A minibinder against serine acetyltransferase

The starting design is a 66-residue minibinder with three helices, set against a helical surface of serine acetyltransferase from Flavobacteriaceae.

Target sequence: MTINTFKPIKSKKDLIYYIDKDKKQLNIHSRSFFSELFFPNNILKFQITLRKLEYYHNNERNFIRLIKKTLVLFKYRRLSEKLSFSIPVNTVGPGLSIAHYGPIIINTKTKIGANCRIHVGVNIGEVNGLAPVIGDNCYIGPGAKIFGNIKIGNNVKIGANAVVNKSFNQNNISIAGIPSKIIKNNN

Starting design: MDFDFDDFDNDEALMAMIEMLNEGFAGGTFSDEQANYIKSILMKEMDFDEDEAEDAFEYLKELFAQ

All structures and effects on binding here are computational predictions, not measurements.

The binder's Ile18, Leu42, Met46, Ala56, Tyr59, Leu60 and Phe64 cover a largely hydrophobic stretch of the target, from Phe63 to Phe74. Around it, binder Asp7, Asp9, Asp11 and Asp55 form salt bridges with target Lys52, Lys12, Lys68 and Arg78, respectively. Each round modifies the best design so far, called the reference, and is judged against it.

1. D9E/F48L is predicted to destabilize the complex. In the reference, binder Asp9 pairs with target Lys12, and the binder's loop residue Phe48 rests on target Lys75. Lengthening the acid or removing the ring could disturb these contacts, but the variant cannot be placed reliably, so the cause stays open.

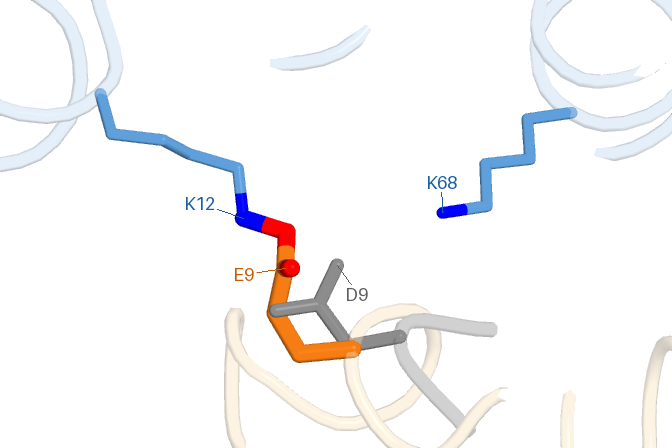
D9E beside target Lys12 and Lys68, with the old side chain gray, the new one orange and target residues blue. Here and below, any dashes link polar atoms that lie close in one sampled model; the description keeps to bonds found in a majority of the models.

2. D7L/D55A leaves predicted stability about the same. The binder gives up its salt bridges to target Lys52 and Arg78, while its Ala55 stays against target Phe74 and its Phe48 joins in. The added packing may offset the lost charge pairs. The reference stands.

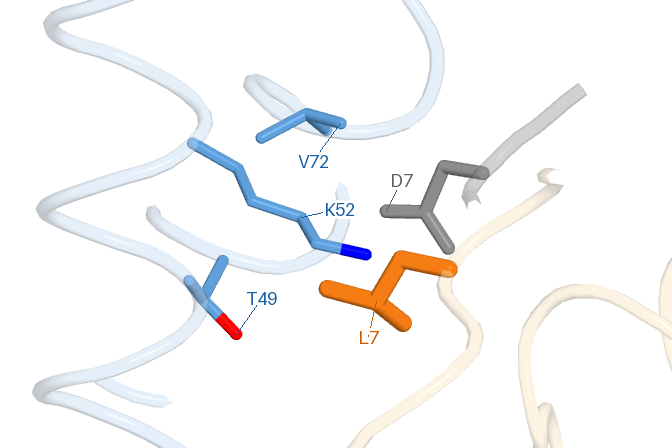
D7L with target Thr49, Lys52 and Val72.

3. M46W has little predicted effect and is not kept. In binder helix 2, methionine contacts target Leu71 and Val72 and makes a backbone hydrogen bond to Lys75; tryptophan retains only Leu71. Meanwhile binder Phe8 gains packing against target Leu15, Lys52 and Tyr56, perhaps compensating.

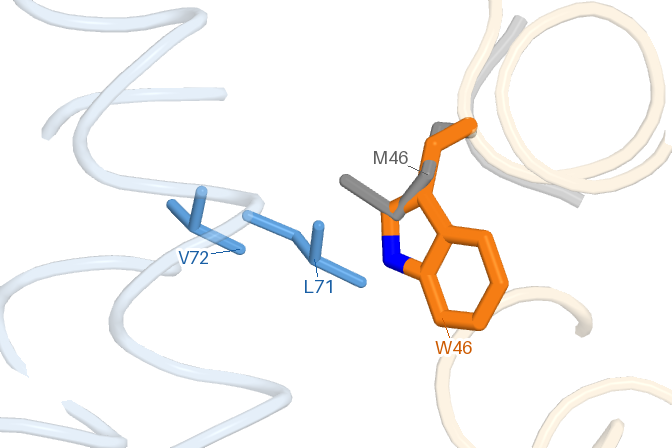
M46W with target Leu71 and Val72.

4. Together, D4K/M46I/D47N/F64N are predicted to destabilize the complex. Binder Asp4 and Asp47 have little contact to lose, whereas Met46 covers target Leu71 and Val72, and Phe64 covers target Phe63 and Ile67. Poorer hydrophobic packing is a plausible cause, as is reduced negative charge, but no dependable pose emerges.

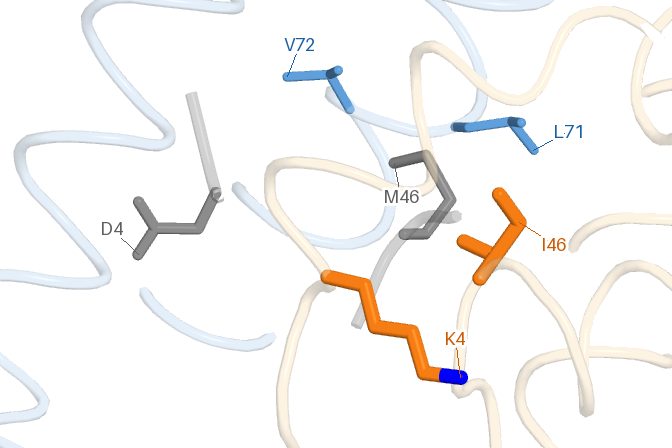
M46I and D4K, shown with target Leu71 and Val72.

5. F5E/I18S/E52M/D55W is predicted to destabilize the complex severely. It replaces the hydrophobic side chains lying on target Ile19, Lys23 and Ile67, along with the aspartate paired with target Arg78. Both packing and charge pairing may suffer, though the new arrangement is uncertain.

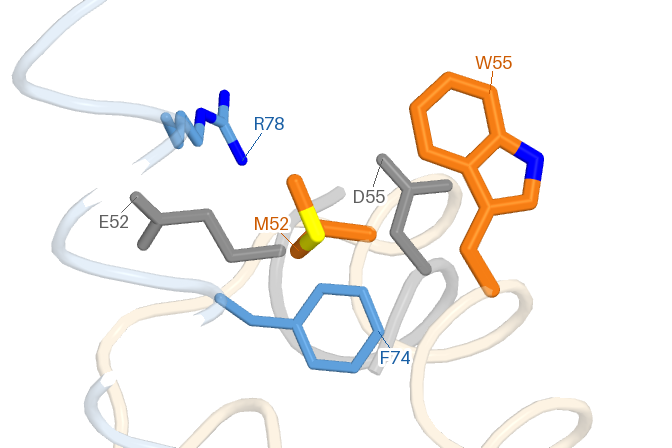
E52M and D55W near target Phe74 and Arg78.

6. With D11Y/L14W/L42A/M46E, the prediction is a destabilized complex. The original binder residues at 11 and 14 engage target Lys68, and those at 42 and 46 cover target Leu71. A small alanine and a charged glutamate probably shield that leucine poorly, but without a trustworthy pose this remains an inference.

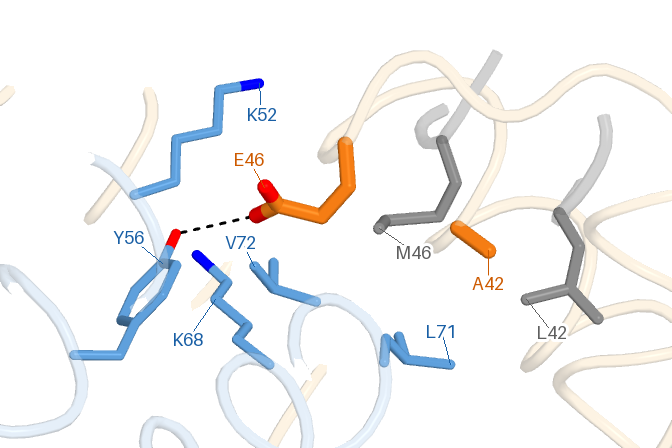
M46E and L42A with target Lys52, Tyr56, Lys68, Leu71 and Val72.

7. A56G is predicted to stabilize the complex greatly and becomes the reference. Alanine in binder helix 3 presses on target Phe74; glycine only grazes it, and the binder shifts. Binder Phe5 now reaches target Lys12 and Ile16, and Met46 reaches target Lys68, while packing of Asp7 on target Lys52 and Phe64 on target Ile67 is lost. Glycine usually costs helix stability, but removing the methyl group may let the whole interface settle better.

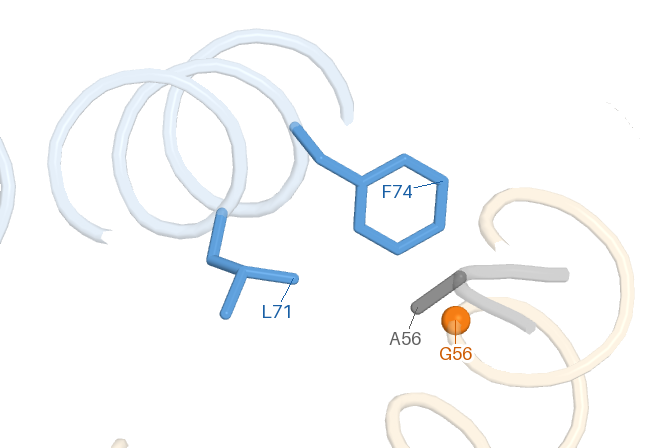
A56G beside target Leu71 and Phe74.

8. F8V/D11S is predicted to be roughly neutral and is set aside. In binder helix 1, valine loses phenylalanine's contacts with target Leu15, Lys52, Tyr56 and Lys68. Serine still touches target Ile64 but cannot form the salt bridge to Lys68. Binder Phe5 picks up target Leu15, which may cushion these losses.

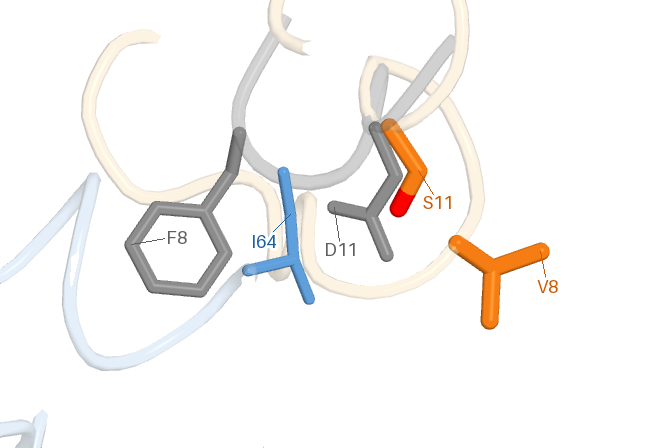
F8V and D11S with target Ile64, the old binder overlaid on the new pose.

9. F5W/F8K is predicted to stabilize the complex, and both substitutions carry forward. Binder Lys8 makes no lasting contact, but Trp5, in the preceding loop, spreads across target Lys12, Leu15, Tyr55 and Tyr56. Binder Asn10 also gains a hydrogen bond to target Lys68. The broad indole appears to take over part of Phe8's site, although neither substitution is tested alone.

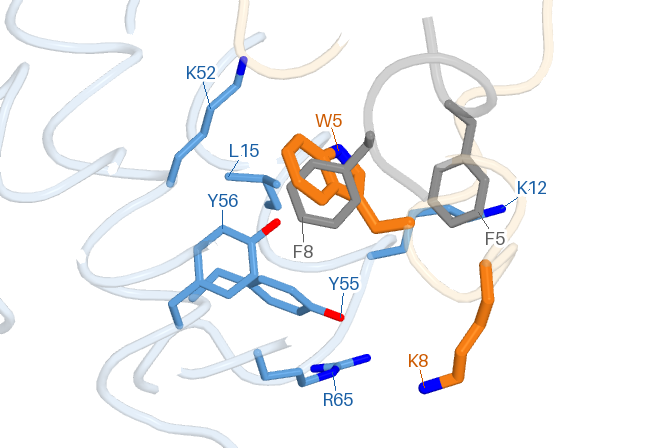
F5W and F8K with target Lys12, Leu15, Lys52, Tyr55, Tyr56 and Arg65, the old binder overlaid on the new pose.

10. Predicted stability hardly moves with D51E, so the reference stays. Either acid at this position in binder helix 3 merely brushes target Arg78, and the extra length adds no firm contact.

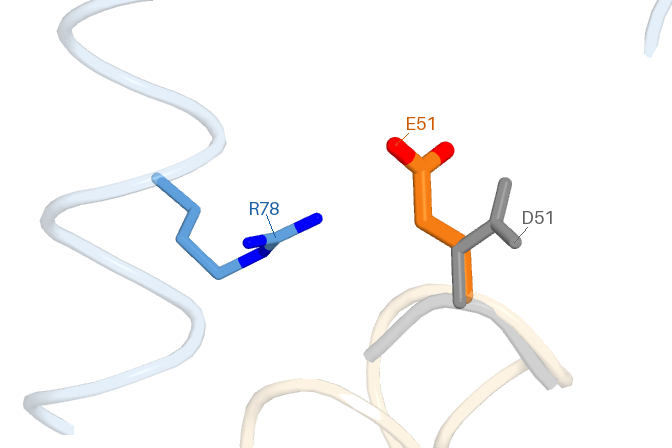
D51E near target Arg78.

11. D4E/Y59F makes no appreciable difference to predicted stability and is not adopted. Binder position 4 still has no steady partner, and either ring at 59 lies against target Thr70 and Phe74, suggesting that the hydroxyl is dispensable. Binder Phe3 gains contact with target Ile19 without evident benefit.

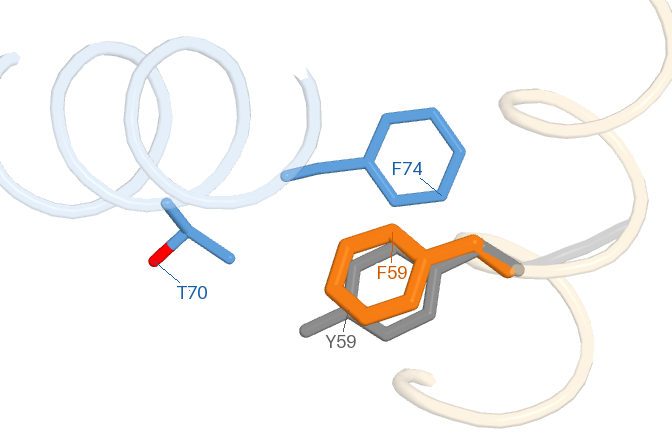
Y59F with target Thr70 and Phe74.

12. For K8F/D47G, strong destabilization is predicted. Binder Phe8 returns to the patch around target Leu15 and Tyr56, but Trp5 loses target Leu15 and binder Asn10 loses its hydrogen bond. Glycine at binder position 47 keeps the backbone bond to target Lys75 while forfeiting a salt bridge to Lys52. Competition between the rings, a more flexible loop or the lost charge could each contribute.

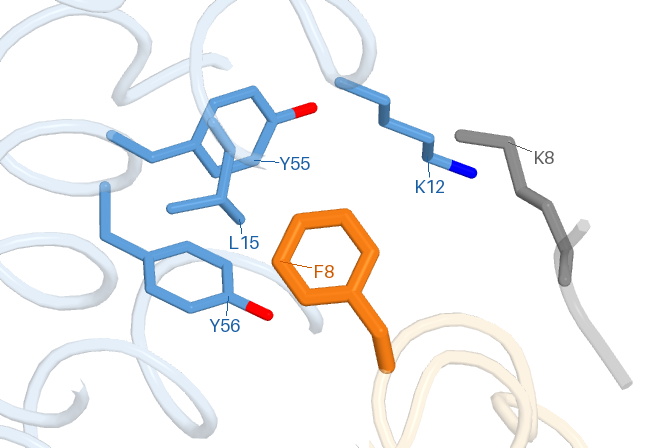
K8F with target Lys12, Leu15, Tyr55 and Tyr56, the old binder overlaid on the new pose.

13. L14Q alone is predicted to destabilize the complex sharply. Leucine in binder helix 1 nestles against target Ile64 and Lys68; with glutamine, the binder has no well-defined placement. A polar amide probably makes a poor partner for isoleucine and the hydrocarbon stem of lysine.

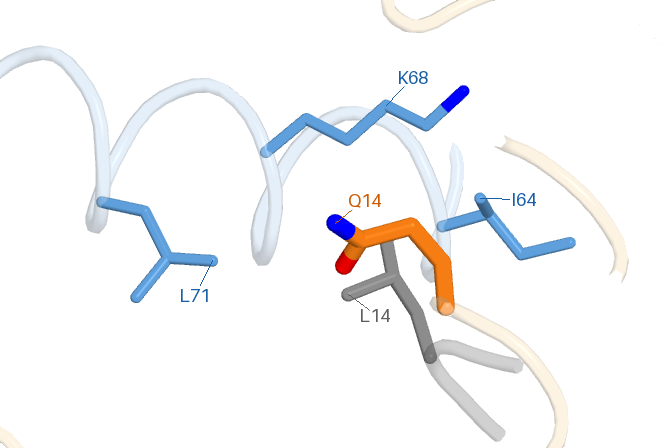
L14Q with target Ile64, Lys68 and Leu71.

14. F3D/N10Q/D47Y/Y59F is predicted to stabilize the complex and gives the new reference. Binder Gln10 preserves the hydrogen bond to target Lys68 and adds packing against it. Binder Tyr47 keeps the backbone bond to target Lys75 but loses the salt bridge to Lys52. The binder's Phe59 packs as tyrosine does, and its Asp3 has no regular partner. Glutamine's longer reach may help, but the credit belongs to the set.

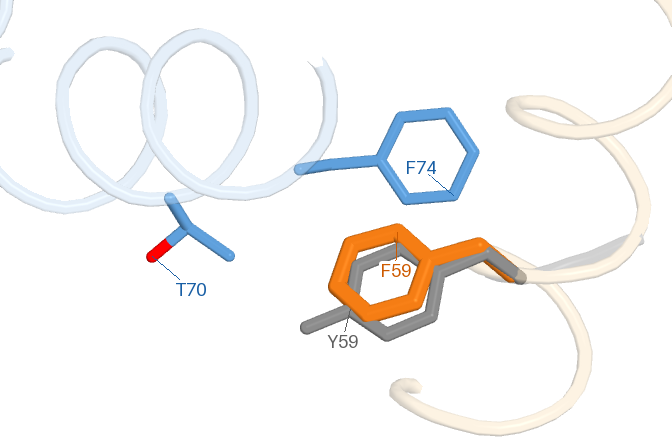
Y59F beside target Thr70 and Phe74.

15. The complex is predicted to be destabilized by D7L. In this reference, the binder's loop residue Asp7 pairs with target Lys68, which leucine scarcely reaches. Losing that salt bridge is the likely cost. The same substitution is tolerated in round 2, but there Asp7 has a different partner and D55A accompanies it.

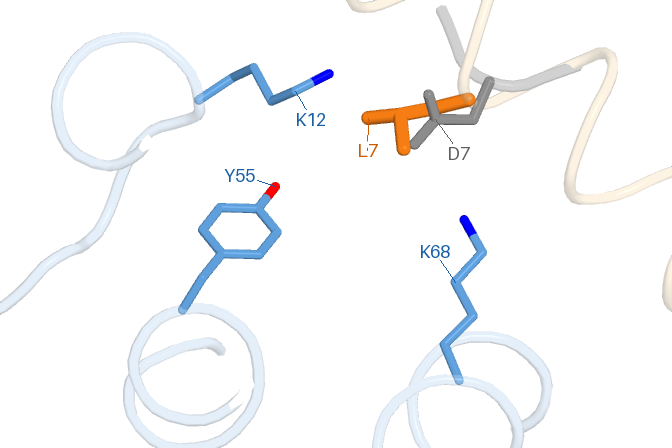
D7L with target Lys12, Tyr55 and Lys68.

16. K8F/D55A is predicted to destabilize the complex markedly. Binder Ala55 still meets target Phe74 but loses the salt bridge to Arg78, while binder Phe8 finds no steady contact. The lost charge pair may matter more here than in round 2. However, K8F also features in the large loss of round 12, so either substitution could be responsible.

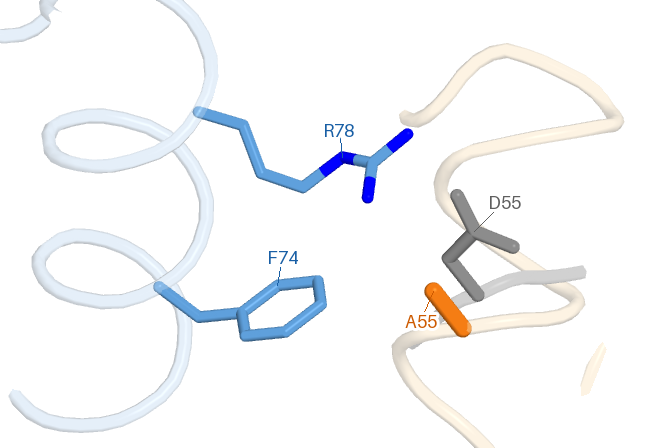
D55A beside target Phe74 and Arg78.

The best design is the reference from round 14, carrying F3D/F5W/F8K/N10Q/D47Y/A56G/Y59F. Its interface is modelled with confidence, and its complex is predicted to be far more stable than the starting one.

Final design: MDDDWDDKDQDEALMAMIEMLNEGFAGGTFSDEQANYIKSILMKEMYFDEDEAEDGFEFLKELFAQ

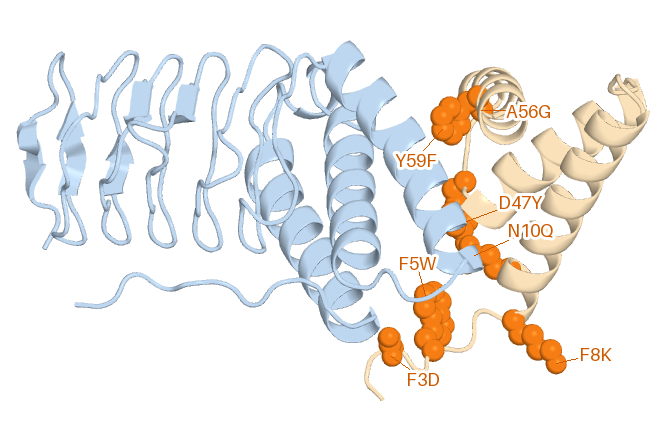
The whole final complex, with the target pale blue, the binder pale orange and side chains that differ from the start as orange spheres.

The predictions favor a hydrophobic center on the binder: Leu14, Met15 and Ile18 against the target's Phe63, Ile64 and Ile67 patch; Leu42, Met46 and Leu60 around target Leu71; and aromatic rings at 48 and 59 against target Phe74. Single substitutions most clearly support leucine at 14 and glycine at 56. Tryptophan at binder position 5 is favored in combination with lysine at 8.

Around this center, the favored design meets the target's positive charges with acids: Asp7 and Asp11 at target Lys68, assisted by the amide of Gln10; Asp49 and Glu52 at target Lys45; and Asp55 at target Arg78. In the binder, the predictions argue against making position 14 polar or removing the acid at 7 from the final design. On evidence from combined substitutions only, they also discourage restoring Phe8 alongside Trp5 and swapping central hydrophobic residues for polar ones.